# Designing a minibinder for a Thorarchaeota Brix domain protein

The target is a Brix domain-containing protein from a Thorarchaeota archaeon.

Target sequence: MAELKARLKHSEADAALVVTAFRGNPGRIRVYYPDRDGVVVQMSGSVLRREVLPDSAVRVNRIVRLSVSSNPSELTRNMADLLSRLMQIDWIEESAVHPVGPDHRNDAILRLQDAGSGMTVWTYYHALDAAEIGPRITVSALRGS

Starting binder sequence: MRTIEVAGKKYVIEIDRDKDIRTVRDAKTGKVVALLIGDKFYLFLTKDTSLDTALALMIRLSR

Here is the predicted structure of the unmutated complex.
Amino acid sequence: MAELKARLKHSEADAALVVTAFRGNPGRIRVYYPDRDGVVVQMSGSVLRREVLPDSAVRVNRIVRLSVSSNPSELTRNMADLLSRLMQIDWIEESAVHPVGPDHRNDAILRLQDAGSGMTVWTYYHALDAAEIGPRITVSALRGS
Amino acid sequence: MRTIEVAGKKYVIEIDRDKDIRTVRDAKTGKVVALLIGDKFYLFLTKDTSLDTALALMIRLSR
Repeated sequence: MAELKARLKHSEADAALVVTAFRGNPGRIRVYYPDRDGVVVQMSGSVLRREVLPDSAVRVNRIVRLSVSSNPSELTRNMADLLSRLMQIDWIEESAVHPVGPDHRNDAILRLQDAGSGMTVWTYYHALDAAEIGPRITVSALRGS
Repeated sequence: MRTIEVAGKKYVIEIDRDKDIRTVRDAKTGKVVALLIGDKFYLFLTKDTSLDTALALMIRLSR
């Protein structure tokens, strides 16, 4: 913690994300701010990695859309608001992920959608053709830290 | 050591296999923008590295 905050101050960063990957424990993503209380994104289960999804060879250079399922739950909405602030792009509601266009070969859509048991799926789609490329993360809670 | 390009910017990846650390630096400034240490991926968000670029780096490097 102290070393991370020191590095954050040295780097002049606005925020830092720490992703705890994927060693059989429930994972979490912590968001640290230099001057505010942070946020913890609690994951449930394992992360579905890109190599098991259909279009795992796609190279992604940027995220061009934050897509949110229609009538999102409170958790999905709060996740959308968090990521919208961090990415500085507005999220949009849409019932399905739609392609952005043919010039987006190396772009992704970040999709948030309701899952069973009040959870939220966080995944990525290829902006060119709306194929899911992952990784896929199931979020169970969003908490203050 | 290898160089990758994400969102029009070049990054250098340094690998320390003894410590299981990968360090990603901005090729122009040398500043660290990401670390992979064991099972943790650290992304530093600055005015020069947006969240969308950092997440794209994470996606590309998580293979």

None of these binders has been made or tested, and all structures and binding effects are computed predictions.

## The binder's strands, loops and helix

After M58H, does the binder hold the target more or less avidly?

Result: Less avidly, the prediction suggests. A flexible, nonpolar methionine in the binder's helix becomes a polar ring. Neither this candidate nor its parent, the starting design, can be placed reliably on the target, so contacts cannot explain the drop.

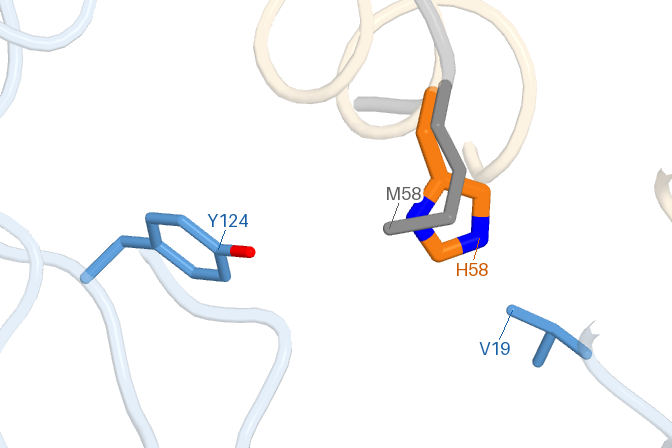
M58H near target Val19 and Tyr124, with the old side chain gray, the new one orange and target residues blue. Throughout, dashed lines are the polar contacts of just the one model drawn; some don't hold up in repeat predictions, and the text doesn't count them.

Does K40R/L45H retain, exceed or fall short of the parent's binding?

Result: It is predicted to fall short. In the binder's fifth strand, position 40 stays positive while position 45 turns polar. The binding mode remains uncertain, and neither substitution can be singled out.

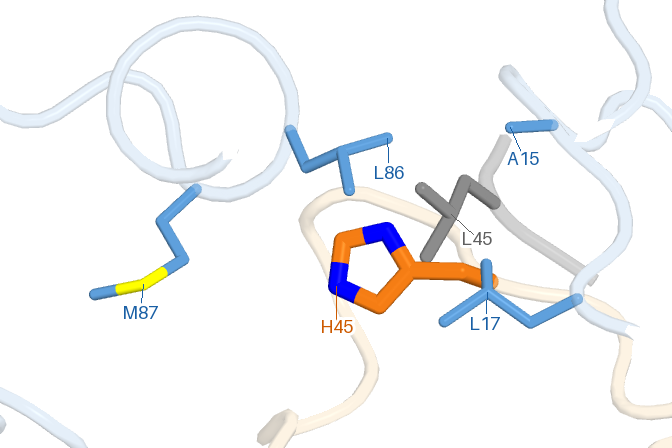
L45H with target Ala15, Leu17, Leu86 and Met87.

Is V6P favourable or unfavourable for binding?

Result: Unfavourable, as modelled. There are no dependable contacts to compare, but proline lacks a backbone NH and may disturb the binder's first strand.

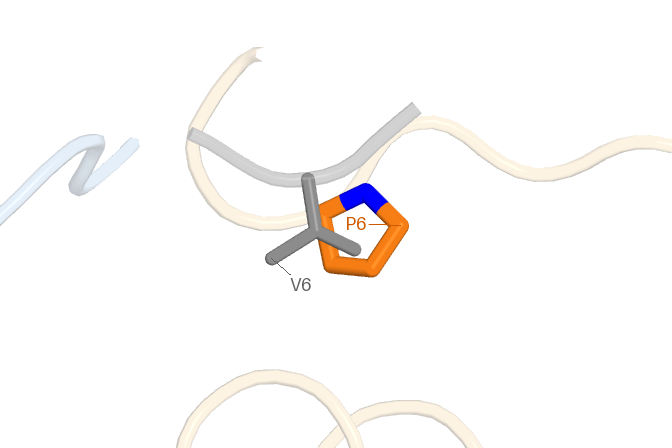
V6P, with the old binder laid onto the new pose and no target residue close enough to draw.

Does K40L gain or lose affinity?

Result: It loses predicted affinity. Leucine removes a charge from the binder's fifth strand, yet the binder still finds no definite placement, and the loss is unexplained.

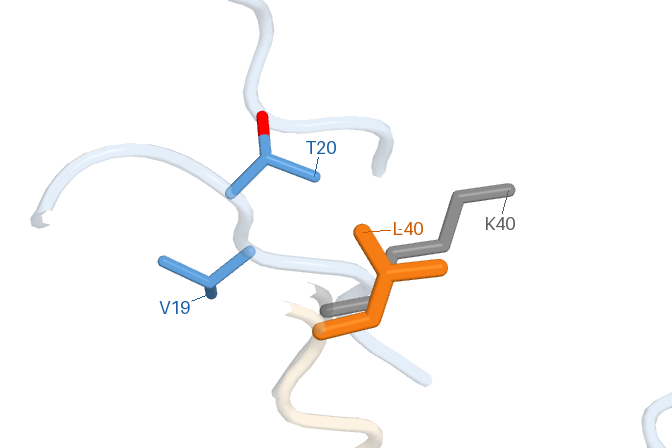
K40L beside target Val19 and Thr20.

With K40I instead, is binding more or less avid?

Result: Apparently neither; predicted binding is about the same. Isoleucine branches near the backbone, which generally suits strands and may be why it fares better than leucine. The placement stays uncertain.

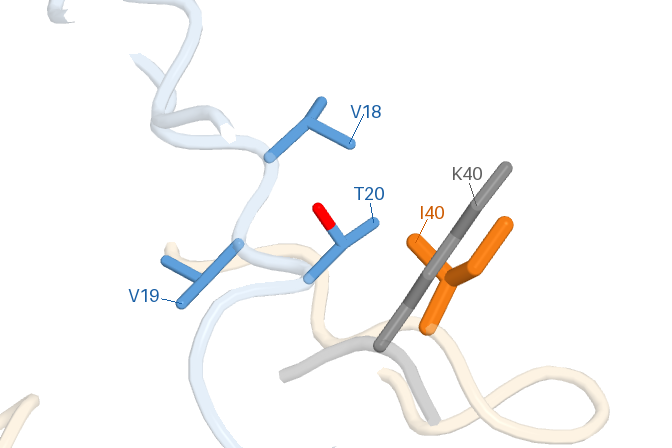
K40I beside target Val18, Val19 and Thr20.

Does A7P match, exceed or fall short of the parent?

Result: Its computed binding falls short. Proline stiffens the loop after the binder's first strand, but without a trustworthy complex the cause cannot be traced.

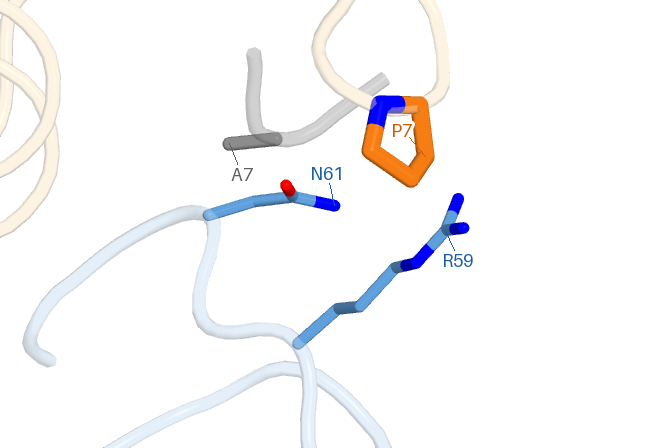
A7P near target Arg59 and Asn61, with the old binder laid onto the new pose.

Is L43F/L51W favourable for binding?

Result: It is predicted to be unfavourable. Aromatic rings replace leucines in the binder's fifth strand and at the start of its helix. The added bulk yields no settled binding mode, and the two effects cannot be separated.

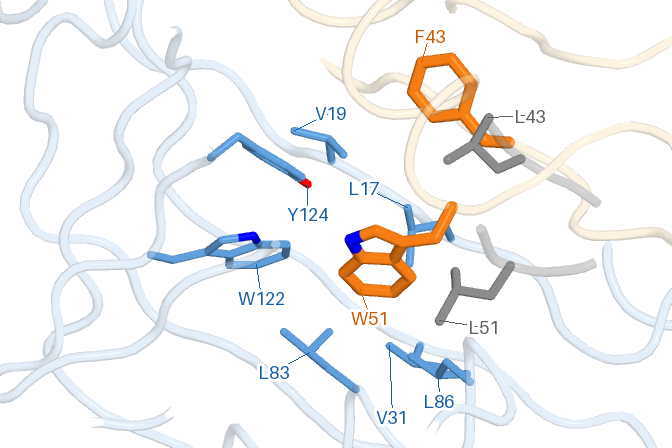
L43F/L51W with target residues including Leu17, Leu86 and Trp122.

Does S50P/I59M gain or lose affinity?

Result: It gains predicted affinity and becomes the parent. The binder now takes a defined position, with Met59 in its helix resting against target Leu53. Pro50, in the loop before the helix, makes no lasting target contact but might steady the helix's start. Either substitution could be responsible.

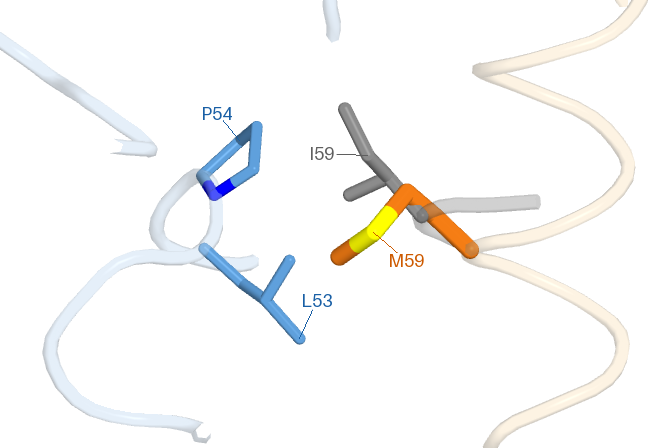
I59M near target Leu53 and Pro54, with the old binder laid onto the new pose.

## The strand pairing and the helix face

After L45F/A56I, does the binder bind more or less avidly?

Result: Far less avidly, by prediction. In the parent, binder Leu45 forms backbone hydrogen bonds with target Asp14 and Ala15, and nestles against Ala15, Leu17 and Leu86. Ala56, in the binder's helix, only grazes target Val60. With both enlarged, the defined placement disappears, perhaps through crowding.

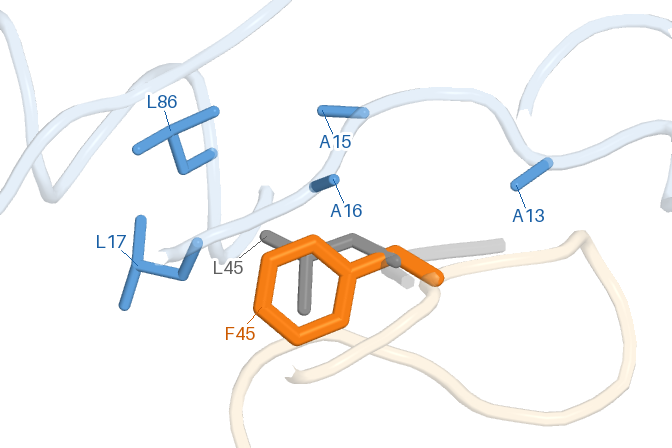
L45F with target Ala13, Ala15, Ala16, Leu17 and Leu86.

Does D39E/D52E retain, exceed or fall short of the parent's binding?

Result: It roughly retains it in the model, and the parent stays. Both acids lengthen. Binder loop position 39 still only brushes target Val19. In the helix, Glu52 stays against target Ile63 but loses the aspartate's hydrogen bond to that residue's backbone, suggesting the bond contributes little.

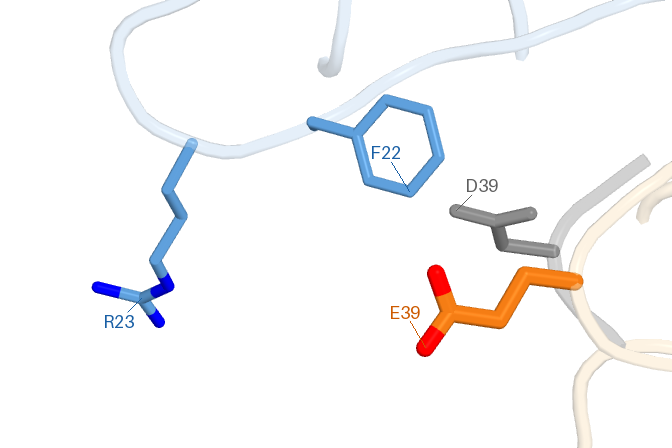
D39E near target Phe22 and Arg23.

Is D52S favourable or unfavourable?

Result: Strongly favourable for predicted binding, and it is carried forward. Binder position 52 leaves target Ile63 to lie against Met87 and hydrogen-bond to its backbone. Nearby, binder Pro50 meets target Gln88, Leu51 forms a backbone hydrogen bond with target Leu86, and Leu55 reaches target Trp122. A small, neutral side chain probably lets the helix seat against this largely nonpolar patch better than either acid does.

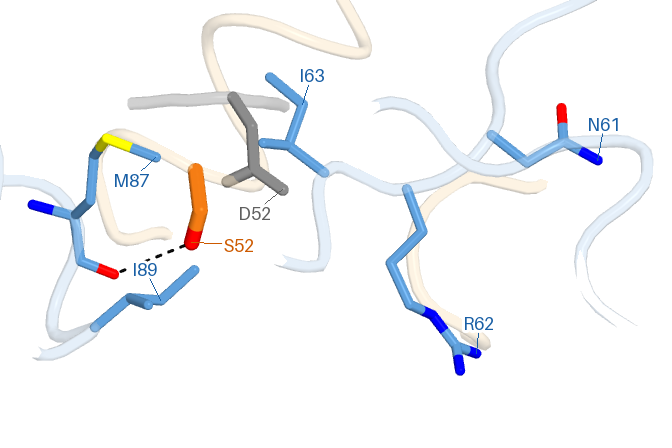
D52S with target Asn61, Arg62, Ile63, Met87 and Ile89.

Does K40T/A56V gain or lose affinity?

Result: It gains computed affinity and is the new parent. Binder Lys40 only skims the target's strand, whereas Thr40 sits against target Thr20. Val56 fills out against the target's Val60 to Ile63 loop, which alanine hardly reaches.

Binder Ala7 gains a hydrogen bond with target Asn61, and Phe41 meets target Val19. Binder Arg60 moves its hydrogen bond from target Asn61 to the Val60 backbone, while Thr46 leaves target Ala13. Both substitutions plausibly tighten the fit, so the credit is shared.

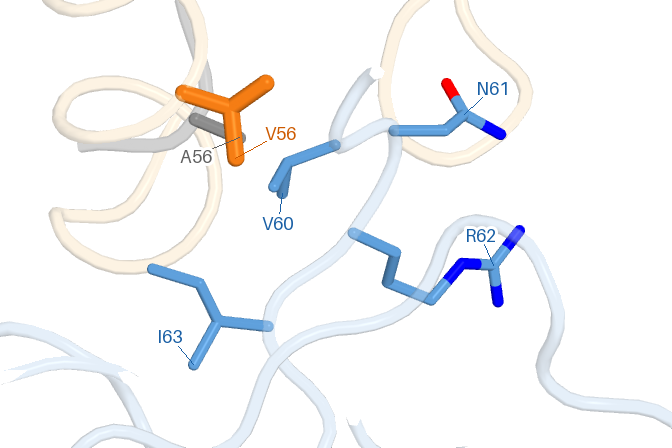
A56V against target Val60, Asn61, Arg62 and Ile63.

## Around the start of the helix

After the reversion P50S, is binding more or less avid?

Result: Less avid, according to the model. Serine in this binder loop keeps proline's contact with target Gln88, and also touches Met87 and hydrogen-bonds to its backbone. The contacts therefore do not explain the loss. Proline's value may lie in holding the loop rigid.

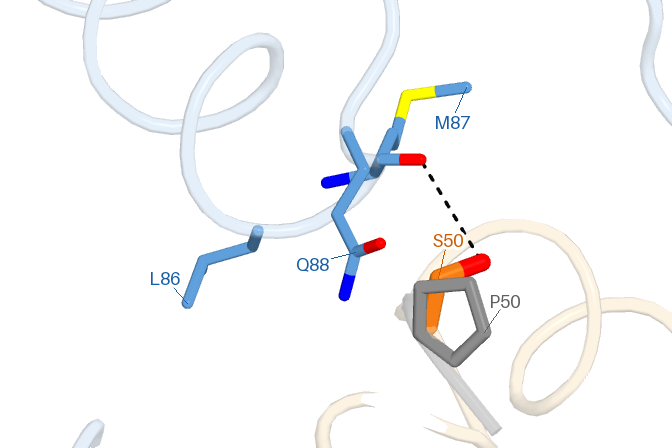
P50S beside target Leu86, Met87 and Gln88.

Does L51M retain, exceed or fall short of the parent's binding?

Result: It is expected to retain it, and Leu51 stays. Methionine at this binder helix position keeps the contacts with target Leu17, Leu86 and Met87, along with the backbone bond to Leu86. It also reaches target Leu83 and Trp122, with no evident benefit. The pocket seems to accept either nonpolar chain.

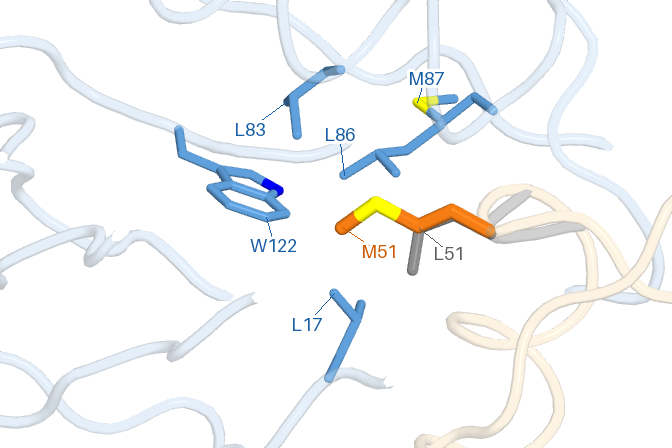
L51M among target Leu17, Leu83, Leu86, Met87 and Trp122.

## The strand edge and neighbouring loops

Is L43V/L45F favourable or unfavourable?

Result: Highly unfavourable, as computed. Binder Leu43 lies against target Leu17 and pairs with its backbone, while Leu45 pairs with target Asp14 and Ala15. In the candidate, the binder shifts and these bonds vanish. Val43 meets target Leu4 and Val18, and Phe45 meets target Leu8, Ala13 and Ala16.

Binder Ala7, Thr40 and Phe41 also lose contacts. The new side chains apparently do not fit the original strand pairing, though neither is tested alone.

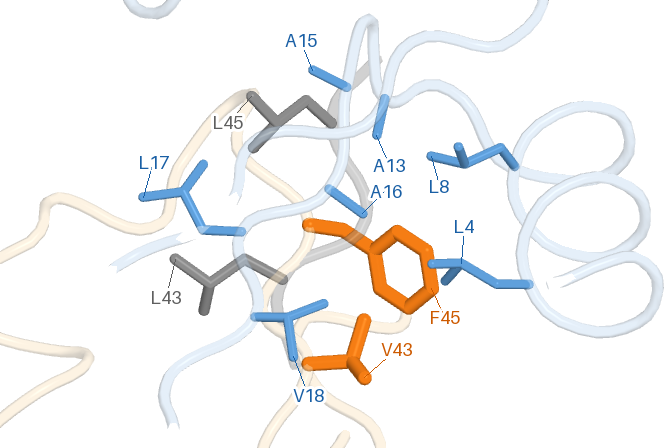
L43V/L45F with target Leu4, Leu8, Ala13 and Ala15 to Val18.

Does S52T/L55Y gain or lose affinity?

Result: It loses a great deal of predicted affinity. In the binder's helix, Thr52 gives up serine's hydrogen bond to target Met87 and lies against Ile63. Tyr55 trades leucine's partners, target Ile63 and Trp122, for Tyr124 and Pro135.

Binder Thr46 regains target Ala13, but Leu51 leaves target Leu17 and Ala7 loses its bonds to target Asn61. Extra bulk at either position may unseat the helix.

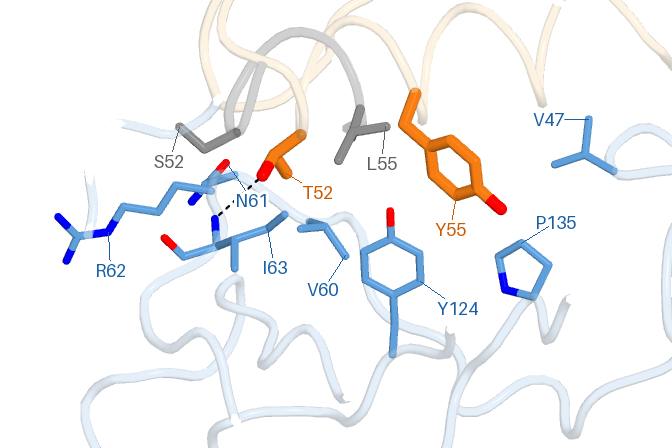
S52T/L55Y with target residues including Val60 to Ile63, Tyr124 and Pro135.

With D39E alone, is binding more or less avid?

Result: Apparently neither; the prediction hardly moves and the parent stays. This binder loop residue still only skirts target Val19 and Ala21, and now Arg23 too, without forming a salt bridge. Target Asn61 gains a hydrogen bond from binder Arg60 and loses one with Ala7. Position 39 seems too peripheral for the acid's length to matter.

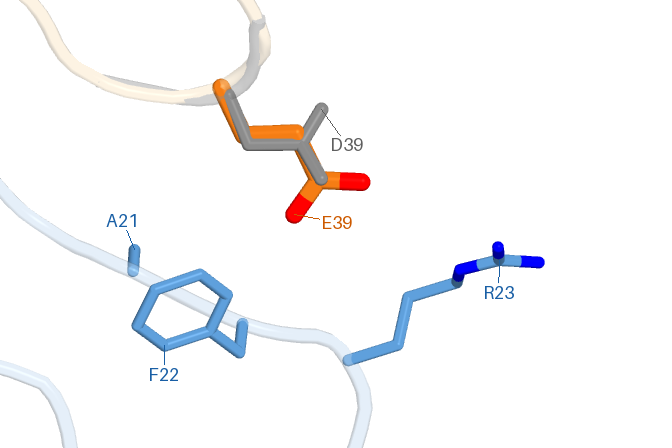
D39E near target Ala21, Phe22 and Arg23.

Does V6H/L45Y retain, exceed or fall short of the parent's binding?

Result: It falls far short in the prediction, and the binder can no longer be placed reliably. Binder Val6, in the first strand, has only slight contact with target Asn61, whereas Leu45 is tucked against target Ala15, Leu17 and Leu86. Tyrosine is the likelier cause, since every candidate with a ring at 45 fares worse, but each also carries a second substitution.

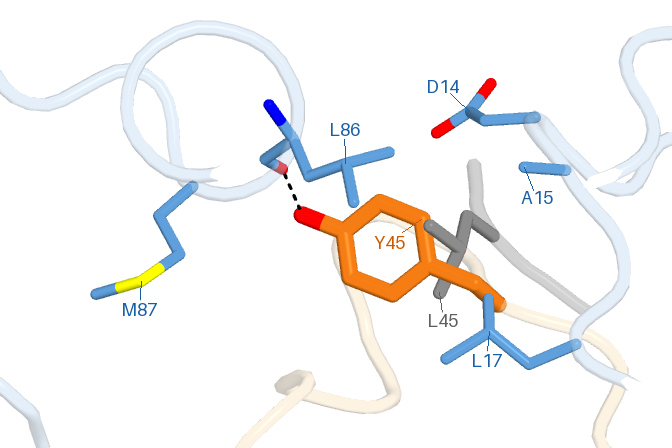
L45Y with target Asp14, Ala15, Leu17, Leu86 and Met87.

Is D39N/L51I favourable or unfavourable?

Result: Very unfavourable for modelled binding. Binder Asn39, now uncharged, remains at the rim near target Val19 to Ala21 and Arg23. Ile51 keeps leucine's nonpolar partners but loses the backbone hydrogen bond to target Leu86.

Binder Leu45 leaves target Leu86, Pro50 leaves target Gln88, and Ala7 loses a bond to target Asn61. New contacts from binder Tyr42, Thr46 and Met59 do not compensate. Isoleucine's branching near the backbone may distort the helix's start, though the lost charge could also matter.

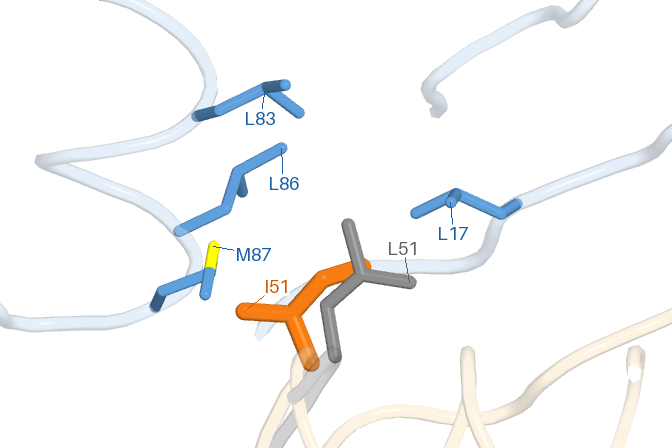
L51I among target Leu17, Leu83, Leu86 and Met87.

## What the target wants from a binder

The best design carries K40T/S50P/D52S/A56V/I59M and is predicted to bind far better than the start, with a confidently modelled interface.

Its sequence: MRTIEVAGKKYVIEIDRDKDIRTVRDAKTGKVVALLIGDTFYLFLTKDTPLSTALVLMMRLSR

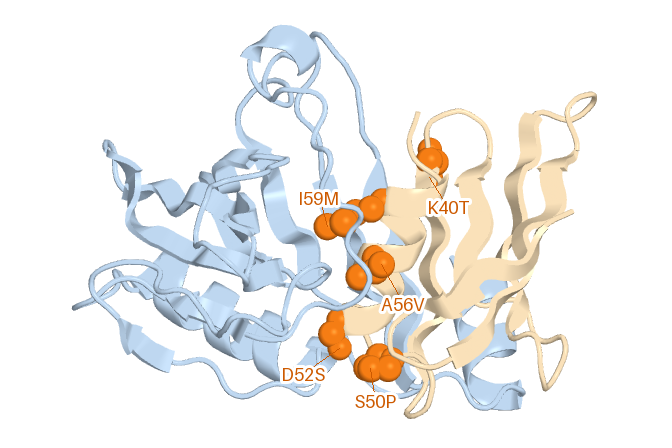
The whole final complex, with the target pale blue, the binder pale orange and side chains that differ from the start as orange spheres.

The predictions favour a binder strand that pairs with the target's Asp14 to Val19 strand, through the backbones of binder Phe41, Leu43 and Leu45. Their nonpolar side chains cover target Val19, Leu17, Ala15 and Leu86. Alongside, binder Thr40, Tyr42 and Phe44 meet target Thr20, Val18 and Ala16.

They also favour a helix preceded by proline at 50, with leucine or methionine at 51 and a small, neutral serine at 52 to engage target Leu86 and Met87. Nonpolar binder Leu55, Val56, Met58 and Met59 then cover the target's Val60 to Ile63 loop, Trp122, Val19 and Tyr124. At the edges, binder Ala7 hydrogen-bonds to target Asn61, and binder Lys31 forms a salt bridge with target Glu12. Binder Arg60 bonds to the target's Val60 backbone, despite the like charge of target Arg59 nearby.

The predictions argue against an acid at binder position 52 and against giving up Pro50. Less certainly, because these substitutions come in pairs, they disfavour rings at 45, a smaller or larger residue at 43, isoleucine or tryptophan at 51, threonine at 52 and tyrosine at 55. Extra side-chain contacts alone do not ensure a predicted gain, and the largest losses come when the strand pairing or the seating of the helix is disturbed.